Target, a Knr4/Smi1-like domain-containing protein from Xenorhabdus: MTKTELIEYLHSAYPELTIDTNYIKGYSEEDILKLESLRDFKIQGQLREFLTYMGRCSGGLFGSQPLKFYPEIVNPKGKEIYQSECRKDLVEIEGEDILNQKPFFISIENEGIYDYFLLTDSDSPDLVYYIDNNYNTIVDTGLTFNKYLRSVVDSSRSYIYKVPTYQEGDLIKLYS

Starting design, a 72-residue minibinder: MLEILREEREEVLEYPDPEYRIDGLRDLWALAFKAIRRAEKNGEDEEEIEELYEFAEEIEEAIERIEEEEEQ

This is the structural model for those sequences.
Amino acid sequence: MTKTELIEYLHSAYPELTIDTNYIKGYSEEDILKLESLRDFKIQGQLREFLTYMGRCSGGLFGSQPLKFYPEIVNPKGKEIYQSECRKDLVEIEGEDILNQKPFFISIENEGIYDYFLLTDSDSPDLVYYIDNNYNTIVDTGLTFNKYLRSVVDSSRSYIYKVPTYQEGDLIKLYS
Amino acid sequence: MLEILREEREEVLEYPDPEYRIDGLRDLWALAFKAIRRAEKNGEDEEEIEELYEFAEEIEEAIERIEEEEEQ
């Protein structure tokens, strides 16, 4: 999917949402290699396209929640703890072998009960799962990453106001 | 864990945008409850569990205070 096609696909879930395409910014190939080296995950498929096209700034497609790419915890220790604590929860459910598939946690929903993730080094790297912390289970959402992102845009209709932001996230600085 | 969360809270509370302050506090709340759930499941130290609950309550109160200020 091209950058324009992805923007149109996501924006179609909420066409009245104000966005500014001048502030849709992604990571370079060099940046993506740095992210892979800082964390034990593989950036491929739809995640790679997303980070390349809009991983730094969404131009208003996404707000401060639920995704953990843009409105980031200010302190890198908090981001590191988030990934490691979610991986511990995942290991308690599936065993340590799940870490070979390089889970990467992408969002927190339902007041912290659902932790959404990708298995970035697996046969289905685009498939979205979540941990249901009420039942200690893994749920296969049946959604690809792009479909999940579109559902997030659709859900933002419940907000009274969402200010487009030109502030950039920086996963590299947070993980270095 | 609790010490790190307290340090994070001090930094989050200084962020100038109140929506991002609330988001950071919600993330800390979620991490505190992960620790609580794991500690209760494993039968860990009751005093540490109580401290984590107190921290989570402090976070909830901080969010409420910010929301009240923004309504004015």

The site on the target includes a helical stretch bearing Ile81, Tyr82, Glu85, Asp89 and Glu92, a loop running through Ile73, Val74 and Asn75, and a patch around Ile108, Gly112 and Asp115. The binder faces it with two helices and the loop between them. Every structure and every effect on binding here comes from computation, with nothing measured.

Edits always name binder residues. Each mutant is made from, and compared with, the best design so far, called the reference.

## Mutant 1

Problem: Is the mutant with Asp27 to Leu, Ala30 to Met, Arg38 to Asn and Lys41 to Arg predicted to bind worse than the starting design?

Solution: No, it is predicted to bind better, and becomes the reference. All four edits lie in the second helix. Leu27 trades a salt bridge with target Lys68 for packing on Val74, and Met30 reaches target Ile108 and Gly112, where alanine only grazed the latter. Asn38 gives up salt bridges to target Glu85, Asp89 and Glu92 but hydrogen-bonds to Glu85, while position 41 moves its salt bridge from Glu92 to Asp89. Added nonpolar contact may outweigh the lost charge pairs, though no edit is tested alone.

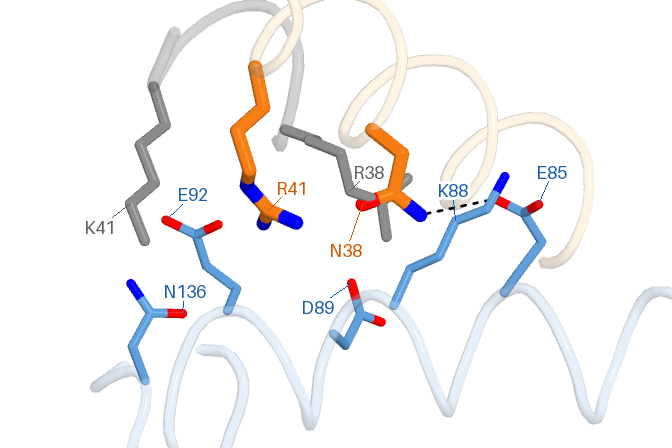
Arg38 to Asn and Lys41 to Arg, with old side chains gray, new ones orange, and target Glu85, Lys88, Asp89 and Glu92 blue. In every panel, a dashed line is a polar contact in that particular model; the text follows the consensus of the predictions, so the two can differ.

## Mutant 2

Problem: In the model, do Leu5 to Val, Glu19 to Tyr and Lys34 to Asn improve binding, or are they a liability?

Solution: They are a serious predicted liability, and no reliable complex emerges. Leu5 and Glu19 only brush the target in the reference, but Lys34, in the second helix, forms salt bridges with target Asp89 and Asp115. Short, neutral asparagine cannot replace those, which makes this edit the likeliest cause.

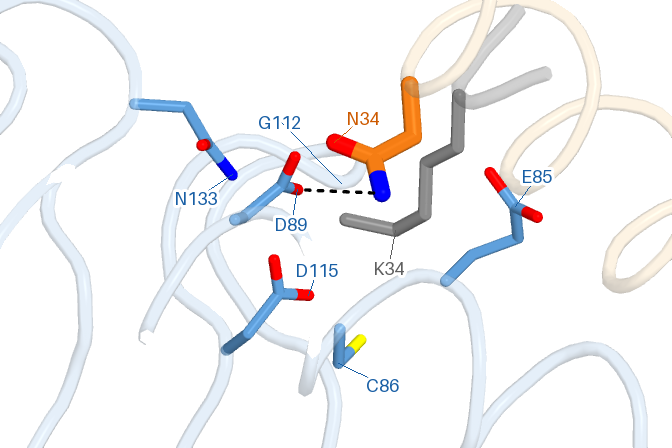
Lys34 to Asn, with target Glu85, Cys86, Asp89 and Asp115.

## Mutant 3

Problem: Is the mutant with Leu5 to Tyr, Asp17 to Ala, Asp23 to Asn and Lys34 to Glu expected to be a stronger binder?

Solution: No, it is expected to be far weaker, and the model cannot place it with confidence. Glu34 would bring negative charge to the target acids that lysine paired with, so repulsion is plausible. Changing Asp23 may also disturb its hydrogen bonds to target Ser64 and Gln65. Leu5 and Asp17 had little or no contact to lose.

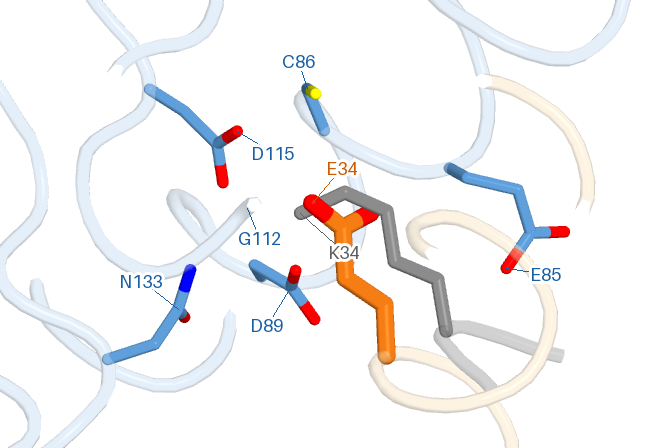
Lys34 to Glu, with target Glu85, Asp89 and Asp115.

## Mutant 4

Problem: Is predicted binding preserved, improved or reduced following Tyr15 to Asn, Glu19 to Tyr, Leu27 to Gly and Leu31 to His?

Solution: It is greatly reduced in the prediction, and the binder shifts position. Tyr15, in the binder's loop, hydrogen-bonded to the target backbone from Glu72 to Val74, whereas Asn15 merely grazes Gln167. Gly27 loses the packing on target Val74, and the more polar His31 loses that on Ile81 and Tyr82. Tyr19 gains contact with target Lys162, apparently too little to compensate.

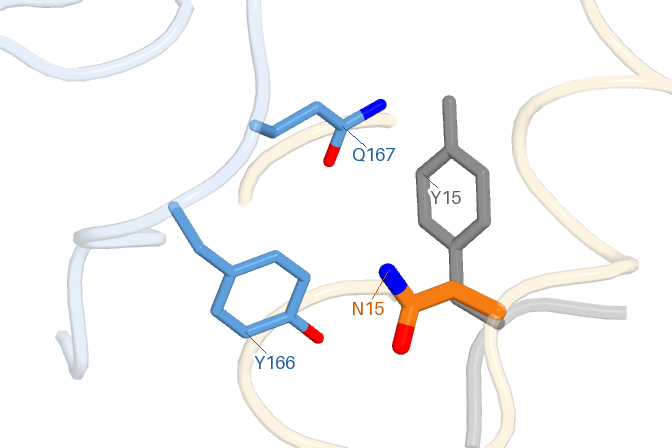
Tyr15 to Asn, with the old binder laid onto the new pose, near target Tyr166 and Gln167.

## Mutant 5

Problem: Does the binder bind better in the model with Asp17 to Pro, Gly24 to Ser and Arg41 to Lys?

Solution: No, modelled binding is worse. Pro17 gains packing on target Gln167, and Ser24 a hydrogen bond to the backbone of Glu72. However, Lys41 loses arginine's salt bridge with target Asp89, and binder Leu27 comes off Val74. These losses may outweigh the gains.

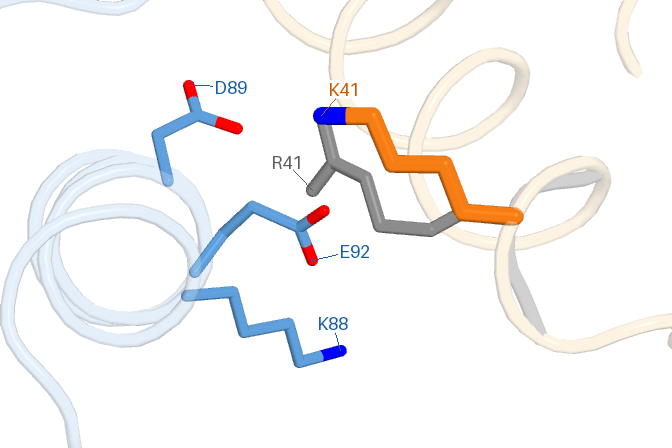
Arg41 to Lys, with target Lys88, Asp89 and Glu92.

## Mutant 6

Problem: Are Glu8 to Trp, Tyr20 to Glu, Arg37 to Tyr and Asn38 to Phe bad news for predicted binding?

Solution: Yes, the prediction is very bad news, with no dependable pose. Three polar side chains that made hydrogen bonds become bulky aromatics: Glu8, in the first helix, bonded to target Asn75 and Gly78, Arg37 to Asn133 and Asn136, and Asn38 to Glu85. Tyr20 made only light contact. Lost bonds and crowding are both plausible causes.

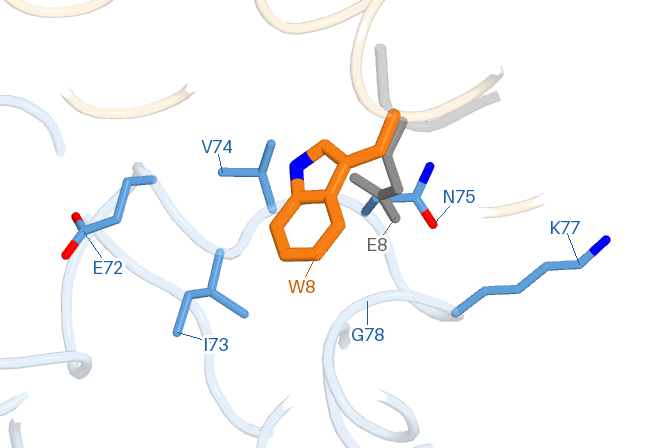
Glu8 to Trp, with target Val74, Asn75, Lys77 and Gly78.

## Mutant 7

Problem: Is the mutant with Leu5 to Val, Tyr15 to Trp, Arg37 to Lys and Arg41 to Lys predicted to bind worse than the reference?

Solution: Yes, it is predicted to be worse. Trp15 packs on target Ile73 and Val74 but lacks tyrosine's hydrogen bonds to that loop's backbone, and Lys41 again misses target Asp89. Either loss could matter. Lys37 keeps the hydrogen bonds to target Asn133 and Asn136, and position 5 stays marginal.

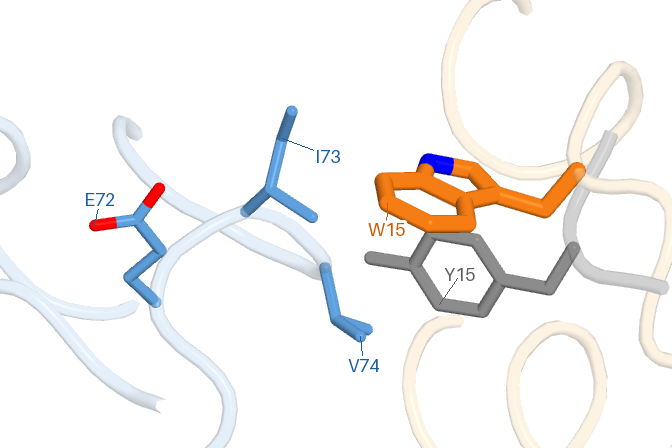
Tyr15 to Trp, with target Glu72, Ile73 and Val74.

## Mutant 8

Problem: Do Glu8 to Tyr, Tyr20 to Val and Arg41 to Lys improve computed binding, or are they a liability?

Solution: They are computed to be a large liability. Tyr8 still lies against target Val74, Asn75 and Gly78, but without glutamate's hydrogen bonds. Val20 packs on target Ile73, while binder Tyr15 loses its bond to that residue's backbone. Here Lys41 pairs with both target Asp89 and Glu92, so the missing hydrogen bonds are the more likely explanation.

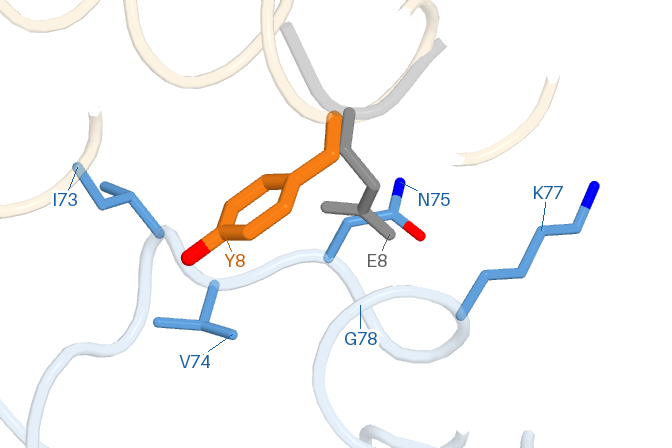
Glu8 to Tyr, with target Val74, Asn75 and Gly78.

## Mutant 9

Problem: Is the mutant with Tyr15 to Arg, Leu31 to Phe, Arg37 to Asp and Asn38 to Leu predicted to be a stronger binder?

Solution: No, it is predicted to be much weaker, and its placement is unresolved. The edits remove the ring that lay on target Glu72 and Ile73, enlarge the side chain facing Ile81 and Tyr82, reverse the charge beside Asn133, and take away a hydrogen-bond partner of Glu85. The blame cannot be divided among them.

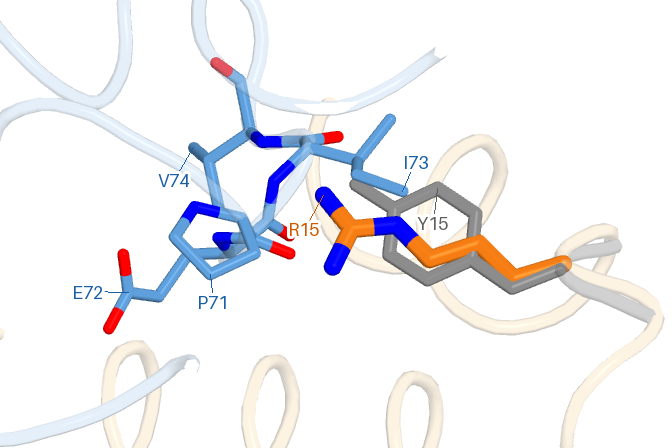
Tyr15 to Arg, with the mutant laid onto the earlier design's pose, beside target Glu72, Ile73 and Val74.

## Mutant 10

Problem: Is modelled binding preserved, improved or reduced following Tyr20 to Phe, Gly24 to Lys and Lys34 to Glu?

Solution: Modelled binding is sharply reduced, and no trustworthy complex forms. Tyr20 and Gly24 had only glancing contacts, though a long lysine at 24 might crowd target Val74. Reversing the charge that faces target Asp89 and Asp115 is again the leading suspect.

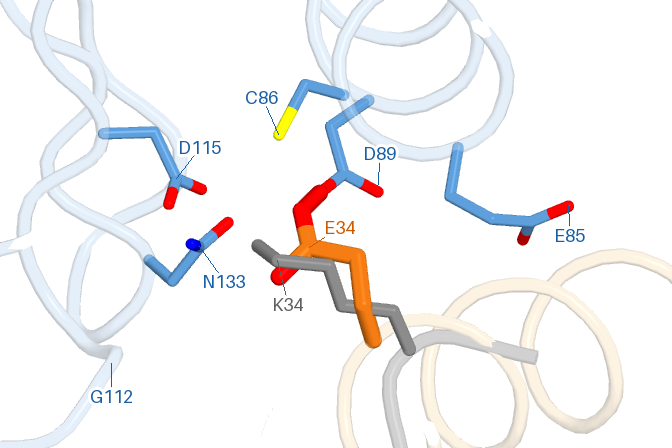
Lys34 to Glu, with target Cys86, Asp89 and Asp115.

## Mutant 11

Problem: Is the binder expected to bind better with Gly24 to Ser, Met30 to Ile and Asn38 to Arg?

Solution: Yes, it is expected to bind better, and this mutant becomes the reference. The restored Arg38 forms salt bridges with target Glu85, Asp89 and Glu92, plausibly outweighing the like charge of nearby Lys88. Ile30 keeps the packing on target Ile108 and Gly112, and Ser24 only skims Val74. Elsewhere, binder Tyr20 gains a hydrogen bond to target Gln167, and binder Glu8 leaves Asn75 to pair with Lys77. The gain belongs to the three edits together.

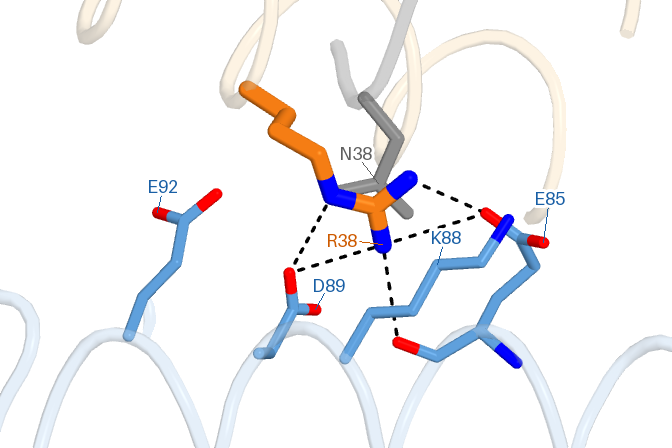
Asn38 to Arg, with target Glu85, Lys88, Asp89 and Glu92.

## Mutant 12

Problem: Are Glu8 to Asp, Val12 to Gln, Leu27 to Ser and Leu31 to Met bad news for modelled binding?

Solution: Yes, very bad news in the model. The shorter Asp8 hydrogen-bonds to the target backbone but loses the salt bridge with Lys77. Small, polar Ser27 gives up leucine's packing on target Gly78 and Tyr82. These losses probably dominate, since Met31 keeps leucine's partners and Gln12 adds a hydrogen bond to the backbone of target Val74.

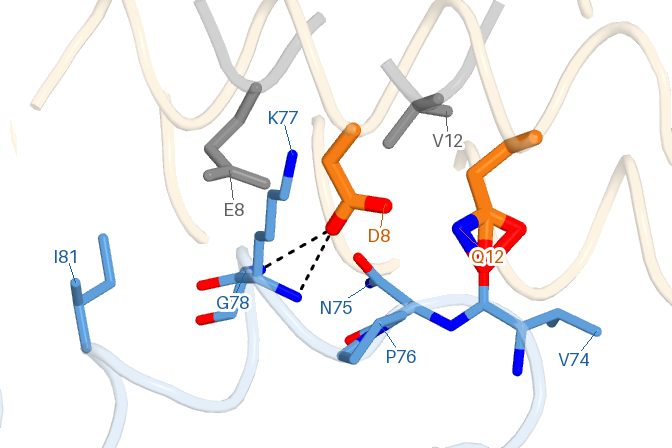
Glu8 to Asp and Val12 to Gln, with target Val74, Asn75, Lys77 and Gly78.

## Mutant 13

Problem: Is the mutant with Ile4 to Leu, Leu5 to Met and Glu19 to Asn predicted to bind worse than the reference?

Solution: Yes, it is predicted to bind worse. These positions have little or no target contact before or after, so their own contacts do not explain the result. The effect may be indirect, as binder Tyr15 loses its packing on target Val74 and binder Tyr20 its bond to Gln167.

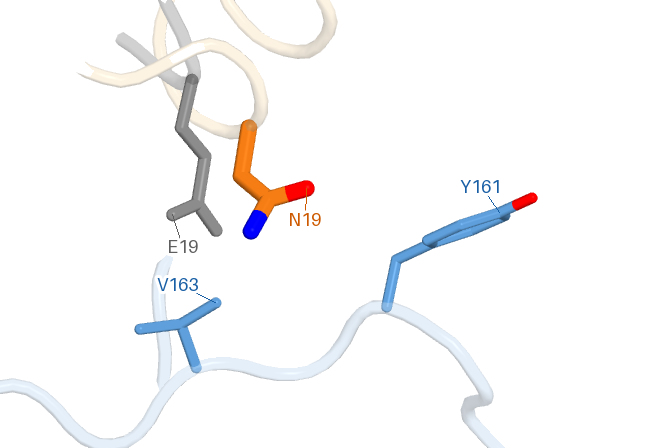
Glu19 to Asn, with target Tyr161 and Val163.

## Mutant 14

Problem: Do Ile4 to Val, Arg26 to Tyr and Arg38 to Met improve predicted binding, or are they a liability?

Solution: They are a major predicted liability. Met38 is long but uncharged, and forfeits the salt bridges to target Glu85, Asp89 and Glu92, probably the main cost. Tyr26 gains packing on target Glu111 and a backbone hydrogen bond to Gly112 without rescuing the mutant. Position 4 stays at the fringe.

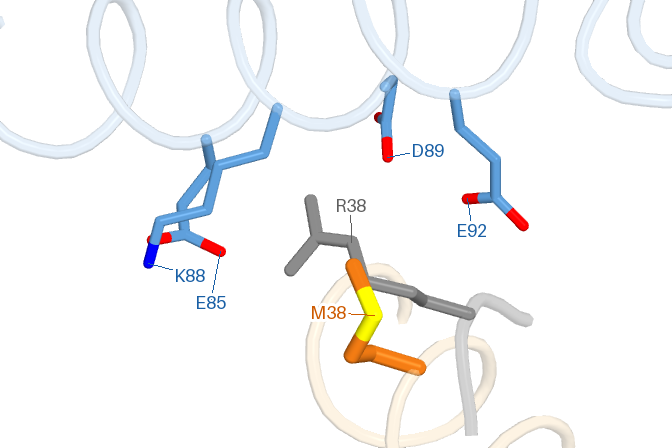
Arg38 to Met, with target Glu85, Lys88, Asp89 and Glu92.

## Mutant 15

Problem: Is the mutant with Val12 to Thr, Leu31 to Tyr and Lys34 to Glu computed to be a stronger binder?

Solution: No, it is computed to be far weaker, and it sits differently on the target. Glu34 loses both salt bridges and lies near the like charge of target Asp115. The larger Tyr31 leaves target Ile81 and Glu85, keeps Tyr82 and reaches Lys68, Val74 and Ile108, while Thr12 makes scant contact. Repulsion and added bulk may together displace the binder.

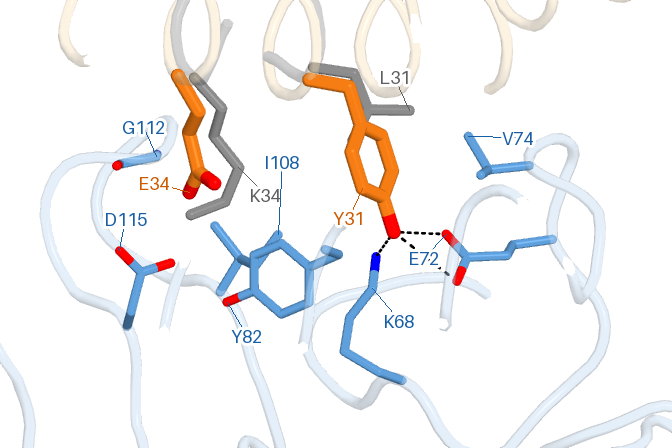
Leu31 to Tyr and Lys34 to Glu, with the old binder laid onto the new pose, near target Lys68, Tyr82, Ile108 and Asp115.

## The resulting design

The best design overall is mutant 11: MLEILREEREEVLEYPDPEYRIDSLRLLWILAFKAIRRAERNGEDEEEIEELYEFAEEIEEAIERIEEEEEQ

It differs from the start by Gly24 to Ser, Asp27 to Leu, Ala30 to Ile and Lys41 to Arg. It is predicted to bind far better than the starting design, with a confidently modelled interface.

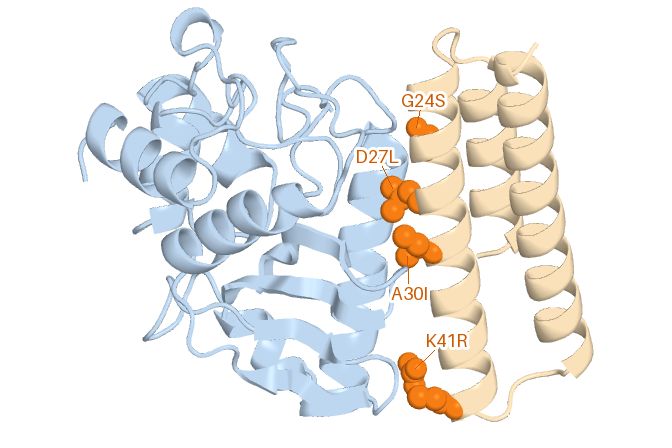
The final complex, with the target pale blue, the binder pale orange and side chains that differ from the start as orange spheres.

## What this target wants

Because edits come in groups, each preference is an inference. The predictions favor positive charge along the binder's second helix: Lys34 for target Asp89 and Asp115, Arg38 for Glu85, Asp89 and Glu92, and Arg41 for Asp89 and Glu92. Every mutant that replaces Lys34 fares far worse. Position 38 accommodates asparagine, but every mutant with a nonpolar residue there does badly.

They also favor aliphatic packing beside those charges: Leu27 on target Gly78 and Tyr82, Ile or Met at 30 on Ile108 and Gly112, and Leu31 on Ile81 and Tyr82. Around this core, they favor keeping binder Glu8 by target Asn75 and Lys77, Tyr15 on the Val74 loop, Tyr20 near Gln167, Asp23 by Ser64, and Arg37 by Asn133.

The predictions argue against an acid at 34, tiny residues at 27, rings at 8 or 31, and gaining peripheral contacts at the expense of the central salt bridges and packing.